Refining a nanobody against a PriB/PriC domain protein

The target, a primosomal replication protein PriB/PriC domain protein from Gammaproteobacteria: MSELLIAQEMVSFYIDAEKAVLSGKVIQKDGRSWTRENLSEIRKGRIEWEHKVRLLSRPRGSRGPSLAEF

The starting nanobody: QVQLVESGGGLVQAGGSLRLSCAASGSISSVNTMGWYRQAPGKQRELVATINIDGNAMYADSVKGRFTISRDNAKNTVYLQMNSLKPEDTAVYYCRHRGFRGGRPYPYWGQGTQVTVSS

Backbone model:
């Protein structure tokens, strides 16, 4: 599903951002930027999108409830 | 701040192949994900494939095994090799660059390139 794939891409983006700041890089040069000081904010974004991936990984019950608990 | 130029679209018979290219220019952040979306008439735009800065790719189920995304970081260019094309692959294909703007992830879009697969 496109929504799931989009959420997975966002998780990947935040993982890349986390790796970059932990290696000492600065991610953005215009306006505010992410550095190691922003690690908690970056991790929060990753966790939020990981939660969305979990929700989207359950089959949707638009025409009958999902039995994804299996 | 990021400009995207797609190329490589066209008309091809079913079973054929095309290679799309998309060059990104402007303020390219060191963390970015490039990808391809497509939109057929009357349908929602859907994600086809993405690739991160390290070359890790993800694909929609409908194209796995037939399409391959790759990137050349020195040229800030992403490619989509499309093999075994089917009429249902007919769409406008949009390049997307997800970078960083104003303190958050931000998607930049190309103008699109038409791919038409005839039966």
């Amino acid at each position: 599903m496109s929504e799931l794939l989009i959420a997975q891409e966002m998780v990947s983006f935040y993982i890349d951002a986390e790796k970059a700041v932990l290696s000492g890089k600065v991610i953005q040069k215009d306006g505010r930027s992410w550095t190691r000081e922003n690690l908690s904010e970056i991790r929060k974004g990753r966790i939020e999108w990981e939660h969305k991936v979990r929700l989207l990984s359950r089959p949707r019950g638009s025409r009958g409830p999902s039995l994804a608990e299996f | 701040q990021v400009q995207l130029v797609e190329s490589g679209g066209g008309l091809v018979q079913a079973g054929g192949s095309l290679r799309l290219s998309c060059a990104a220019s402007g303020s390219i952040s060191s963390v970015n994900t490039m990808g391809w979306y497509r939109q057929a008439p009357g349908k929602q735009r859907e994600l086809v494939a993405t690739i991160n800065i390290d070359g890790n790719a993800m694909y929609a189920d409908s194209v796995k095994g037939r399409f391959t995304i790759s990137r050349d970081n020195a040229k800030n260019t992403v490619y989509l090799q499309m093999n075994s094309l089917k009429p249902e692959d007919t769409a406008v294909y949009y390049c997307r660059h997800r970078g960083f703007r104003g303190g958050r992830p931000y998607p930049y879009w190309g103008q699109g390139t038409q791919v038409t697969v005839s039966s």

The site is mostly helical, running from target Ser2 through Glu9, Phe13 and Asp16, with nearby loop residues such as Ile27 and Trp34. The nanobody meets it with its CDR loops and some framework. Numbering is sequential along each chain, not an antibody scheme. All structures and verdicts here are computed, and none is a laboratory measurement. Each round modifies the best design so far and is compared with it.

What does Thr33→Ser do in CDR1, where the threonine rests against target Glu9?

Prediction: The variant scores above the starting design and is carried forward. Ser33 makes a hydrogen bond to Glu9. Losing the methyl group may free the hydroxyl to turn toward the carboxylate.

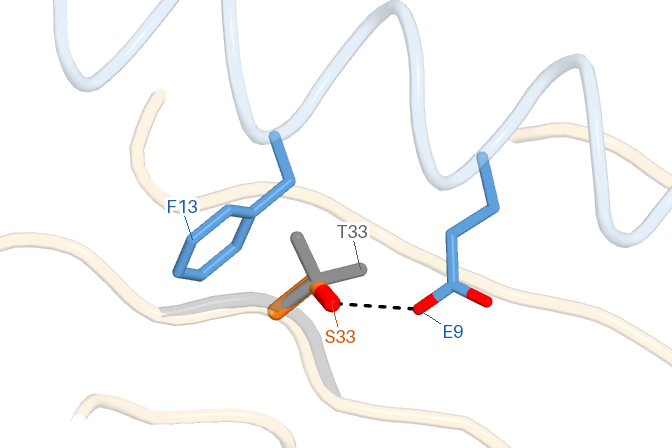
Thr33→Ser beside target Glu9 and Phe13, with the old side chain gray, the new one orange and target residues blue. Only one of the repeated predictions is pictured each time, with dashes for its possible hydrogen bonds; only those that persist from model to model count as bonds in the text.

CDR3's Pro105 lies against target Met10, Phe13, Tyr14 and Trp34. How does Pro105→Ala fare?

Prediction: It ranks about level, so proline stays. Alanine keeps Phe13 and Tyr14 and makes a backbone hydrogen bond to Tyr14, while binder Ser30 bonds to the backbone of target Val26. These gains may offset the lost contact with Met10 and Trp34.

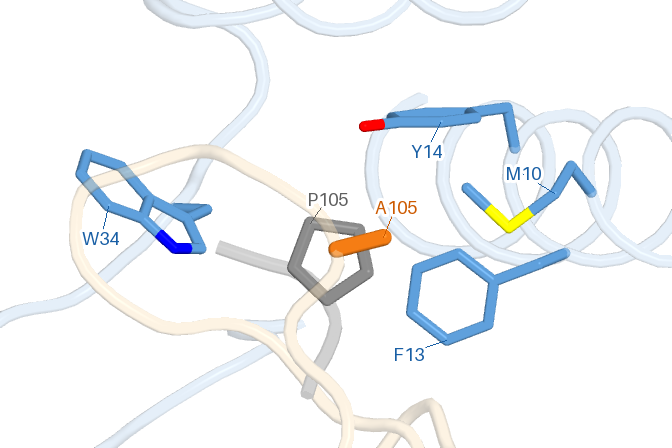
Pro105→Ala with target Met10, Phe13, Tyr14 and Trp34.

What about Pro105→Thr, against that same largely hydrophobic patch?

Prediction: This one is predicted to bind worse and is dropped. Threonine retains only target Phe13, and binder Arg98 loses its salt bridge to target Glu9. Since alanine is tolerated, the trouble probably lies in threonine's branched, polar side chain more than in losing the ring.

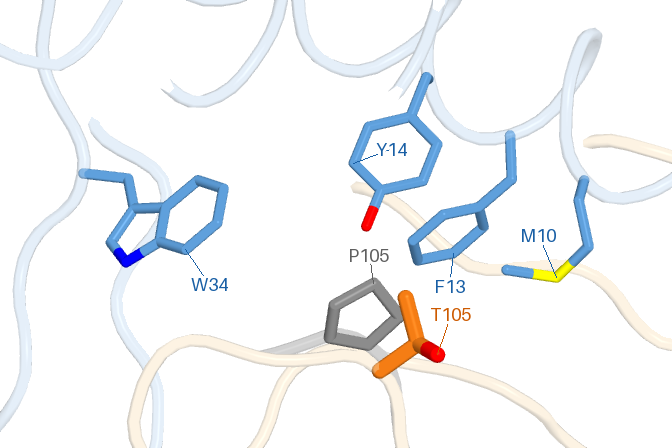
Pro105→Thr with target Met10, Phe13, Tyr14 and Trp34.

Binder Ser33 bonds to target Glu9, CDR2's Tyr59 grazes target Leu5, and CDR3's Phe100 leans on target Ile27 and Trp34. What follows from Ser33→Arg + Tyr59→Val + Phe100→Ile?

Prediction: The variant ranks far worse and is discarded. It cannot be placed reliably on the target, so there are no contacts to interpret. Arginine may crowd position 33, or the lost aromatic rings may matter, but the effects cannot be separated.

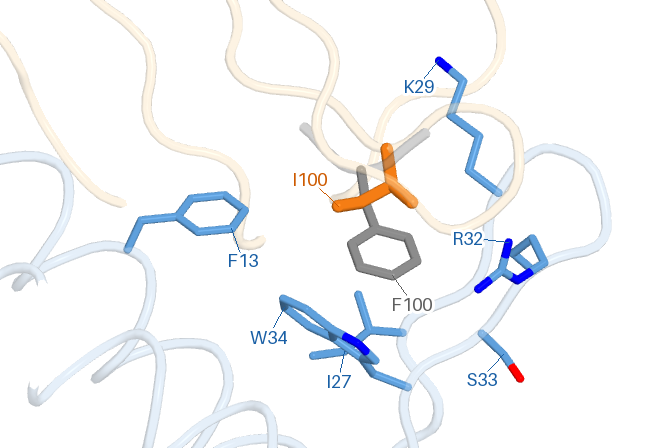
Phe100→Ile, with the variant laid onto the earlier design's pose, near target Phe13, Ile27 and Trp34.

CDR1's Ile28 brushes target Lys29. In CDR3, Arg98 pairs with target Glu9 and touches Met10 and Phe13, while Gly103 skims target Arg32 and Trp34. What happens with Ile28→Thr + Arg98→Leu + Gly103→Ala?

Prediction: Predicted affinity is higher, and all three replacements are kept. Leu98 sits against target Phe13, Ala103 reaches target Glu41, and Thr28 has no consistent partner. Binder Phe100 picks up target Tyr14 and binder Ser33 settles against Glu9, though binder Val31 and Phe100 lose target Ile27. The new packing may outweigh the lost salt bridge, but no single replacement can claim the gain.

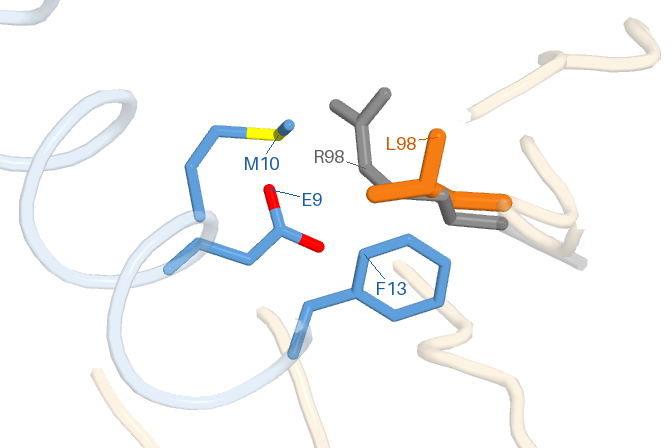
Arg98→Leu with target Glu9, Met10 and Phe13.

CDR2's Asp54 sits near another negative charge, target Asp16. What is the effect of Asp54→Lys?

Prediction: The score is essentially unchanged, and aspartate remains. Binder Val31 regains target Ile27, but the new lysine lies near target Lys19. With both charges on this part of the target, the reversal seems to trade one repulsion for another.

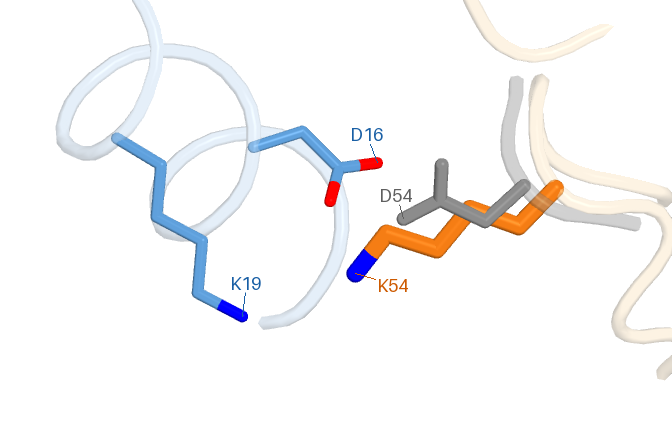
Asp54→Lys with target Asp16 and Lys19.

Binder Ser33 touches and bonds to target Glu9, and CDR3's Gly99 just reaches target Phe13. How does Ser33→Asn + Gly99→Glu compare?

Prediction: The variant is expected to be a stronger binder and becomes the best design so far. Asn33 keeps the bond to Glu9 and also contacts Phe13, Glu99 forms a salt bridge with target Lys29, and binder Thr50 gains a hydrogen bond to Glu9. Better pairing of the target's charged groups is a plausible reason, though either replacement could be responsible.

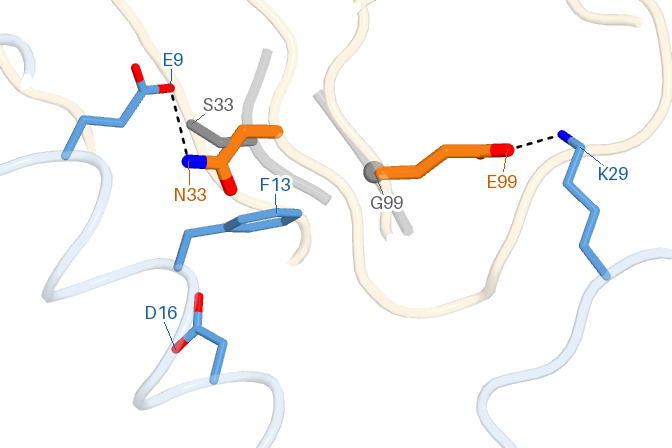
Ser33→Asn + Gly99→Glu with target Glu9, Phe13, Asp16 and Lys29.

In CDR3, Arg96 forms a salt bridge with target Glu9, and Tyr108 lightly touches target Lys29. Where does Arg96→His + Tyr108→Gln land?

Prediction: It scores far below the best design so far and is set aside. His96 hardly reaches Glu9, and Gln108 makes no lasting contact. Binder Asn33 loses target Phe13, although framework Tyr37 gains target Ile6. Histidine is shorter than arginine and usually neutral, so the broken salt bridge is the likeliest cause, with position 108 possibly contributing.

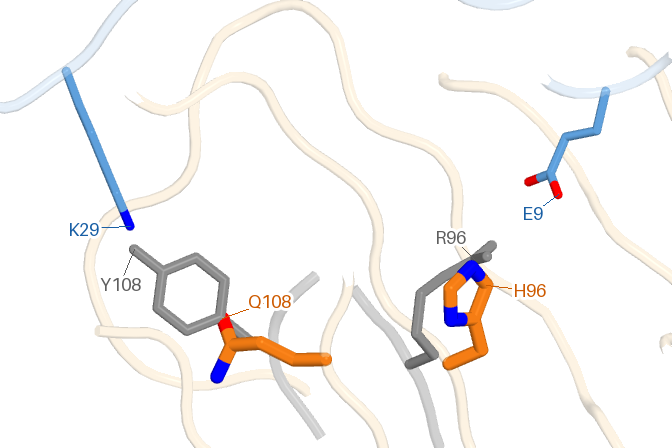
Arg96→His + Tyr108→Gln with target Glu9 and Lys29.

Binder Leu98 contacts target Phe13, and binder Ala103 contacts target Glu41. What comes of Leu98→Phe + Ala103→Tyr?

Prediction: Predicted affinity is much lower, and neither replacement is kept. Phe98 adds target Met10, while Tyr103 lies against target Asn38 and Glu41 and hydrogen bonds to Asn38. Those contacts do not explain the drop. The bulky rings might strain CDR3.

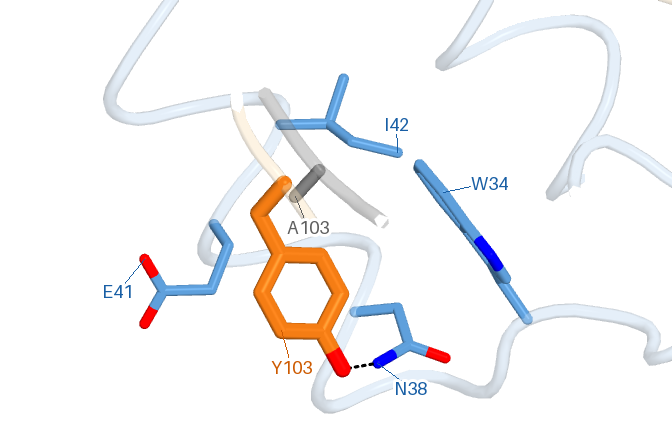
Ala103→Tyr with target Trp34, Asn38, Glu41 and Ile42.

With binder Thr28 at the edge of target Lys29 and binder Leu98 on target Phe13, what does Thr28→Ser + Leu98→Met do?

Prediction: The two designs rank about equally, so nothing is adopted. Ser28 remains peripheral, and Met98 spreads across target Glu9, Met10 and Phe13. A flexible hydrophobic chain apparently serves about as well as leucine.

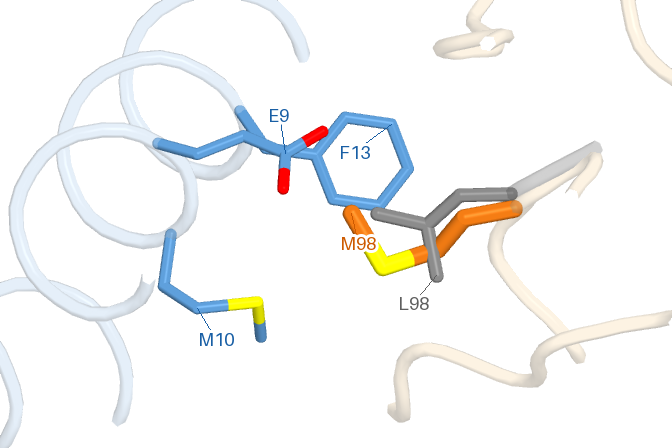
Leu98→Met with target Glu9, Met10 and Phe13.

Binder Phe100 now nestles among target Phe13, Tyr14, Ala17 and Trp34, with binder Leu98 also on Phe13. How does Leu98→Met + Phe100→Tyr perform?

Prediction: It is predicted to bind about as well, and the best design so far stands. Met98 again spans target Glu9, Met10 and Phe13, and binder Ala103 gains target Asn38. Tyr100 preserves the ring's contacts and adds hydrogen bonds to the backbone of Phe13 and Tyr14. Those bonds may only repay the cost of taking a hydroxyl out of water.

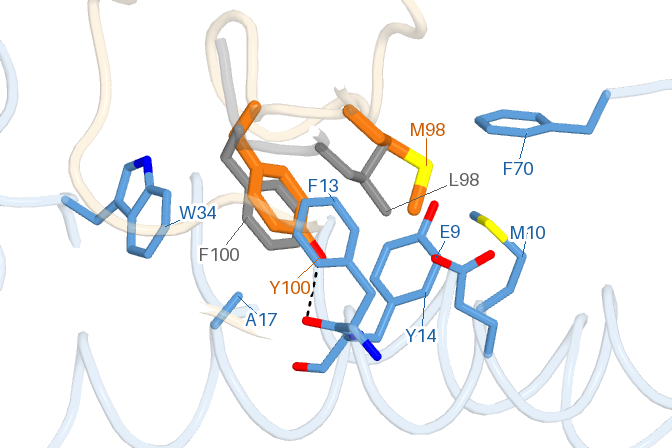
Leu98→Met + Phe100→Tyr with target Glu9, Met10, Phe13, Tyr14, Ala17 and Trp34.

CDR3's Pro107 has no regular contact with the target. What does Pro107→Thr bring?

Prediction: The ranking hardly moves, and proline is retained. Threonine also stays clear of the target. Binder Thr28 and Ser30 gain backbone hydrogen bonds with target Lys29 and Ile27, respectively, while binder Pro105 loses target Phe13. These indirect shifts may cancel out.

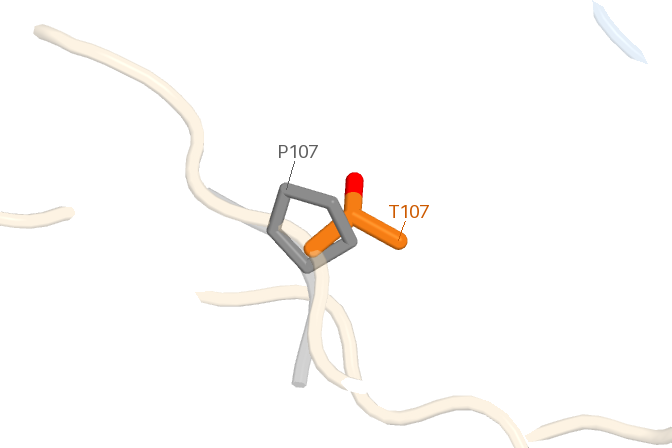
Pro107→Thr, with no target residue close enough to be drawn.

Binder Asn33 bonds to target Glu9 and touches Phe13, while binder Glu99 pairs with target Lys29. What is the result of Asn33→Ile + Glu99→Gly?

Prediction: The variant is expected to be a far weaker binder and is rejected. Ile33 touches Glu9 and Phe13, but its side chain cannot hydrogen bond. The Lys29 salt bridge disappears, as does binder Thr50's bond to Glu9. Earlier designs managed with Gly99, which suggests that a hydrophobic group beside Glu9 adds to the damage.

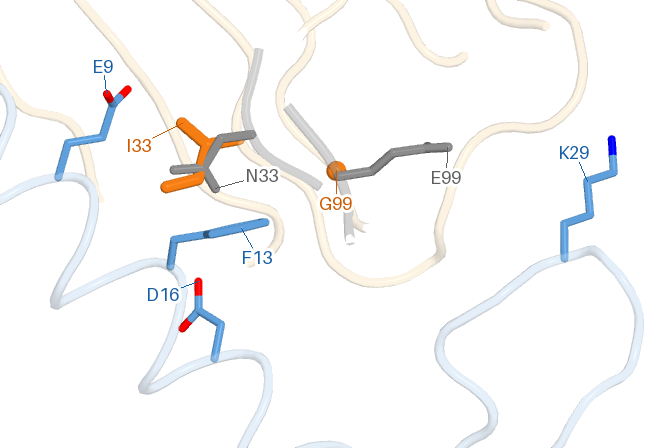
Asn33→Ile + Glu99→Gly with target Glu9, Phe13, Asp16 and Lys29.

Binder Ser30 bonds to the backbone of target Val26, Asn33 meets target Glu9 and Phe13, and CDR2's Met58 covers target Leu5, Gln8 and Glu9. What about Ser30→Tyr + Asn33→Lys + Met58→Tyr?

Prediction: It ranks much worse and goes no further. Lys33 forms a salt bridge with Glu9 and bonds to target Ser12, and Tyr30 lies along target Ile27, Gln28 and Lys29. However, Tyr58 misses Gln8, binder Val31 loses Phe13, and framework Leu47 loses target Ile6. Together, the larger side chains may disturb the fit along the helix.

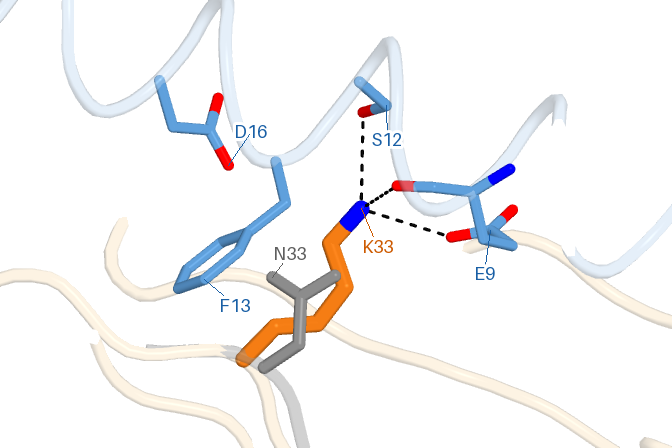
Asn33→Lys with target Glu9, Ser12, Phe13 and Asp16.

Binder Arg96 is paired with target Glu9, and binder Ala103 sits against target Glu41. How does Arg96→Tyr + Ala103→Phe do?

Prediction: The variant scores far below the best design so far and is abandoned. No dependable binding arrangement emerges. Removing Arg96 and putting a ring at 103 each featured in an earlier large drop, so either or both may be at fault.

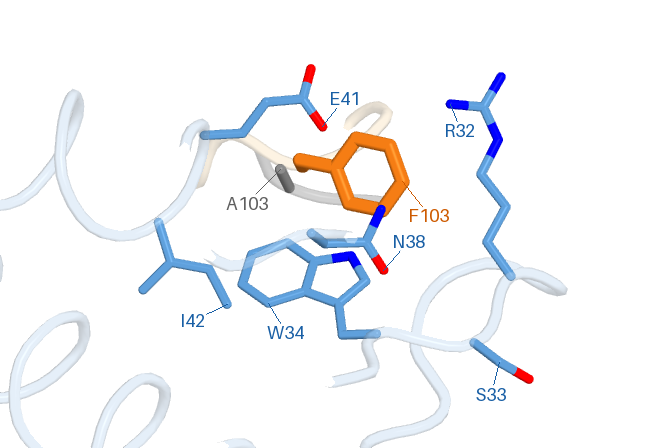
Ala103→Phe with target Trp34, Asn38, Glu41 and Ile42.

CDR2's Ile53 makes no persistent target contact. What happens with Ile53→Val?

Prediction: Predicted affinity is about the same, and isoleucine stays. Valine also has no steady partner, so this small trim probably leaves the interface undisturbed.

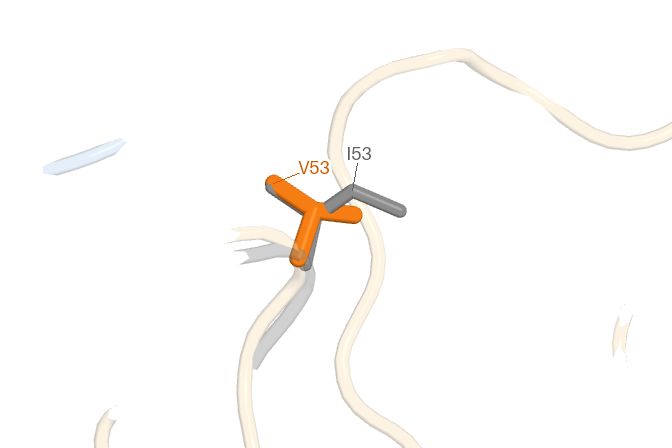
Ile53→Val, with no target residue near enough to be shown.

The best design overall carries Ile28→Thr + Thr33→Asn + Arg98→Leu + Gly99→Glu + Gly103→Ala. It ranks far better than the start, and its modelled interface is moderately confident.

Its sequence: QVQLVESGGGLVQAGGSLRLSCAASGSTSSVNNMGWYRQAPGKQRELVATINIDGNAMYADSVKGRFTISRDNAKNTVYLQMNSLKPEDTAVYYCRHLEFRGARPYPYWGQGTQVTVSS

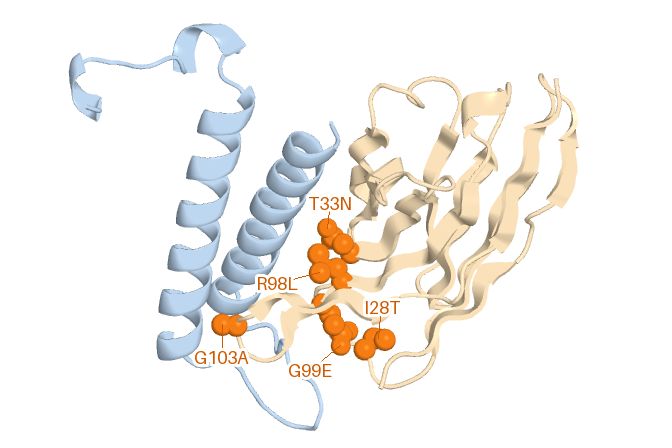
The whole final complex, with the target pale blue, the binder pale orange and side chains that differ from the start as orange spheres.

The predictions favor a binder that surrounds target Glu9 with polar partners: arginine at 96, threonine at 50 and a compact hydrogen bond donor, such as asparagine or serine, at 33. Binder Glu99 complements target Lys29, and binder Asn52 bonds to target Asp16.

Around target Phe13, they favor hydrophobic side chains: valine at 31, leucine or methionine at 98, phenylalanine or tyrosine at 100, and proline or alanine at 105. Binder Leu47 and Met58 cover the end of the helix near target Leu5, and a small alanine at 103 meets target Glu41.

The predictions argue against threonine at 105. They also discourage replacing Arg96, putting isoleucine or a long basic residue at 33, and placing an aromatic ring at 103, though these appear only in combinations. The replacements tried at 53, 54 and 107 make little difference, and extra contacts alone do not guarantee higher predicted affinity.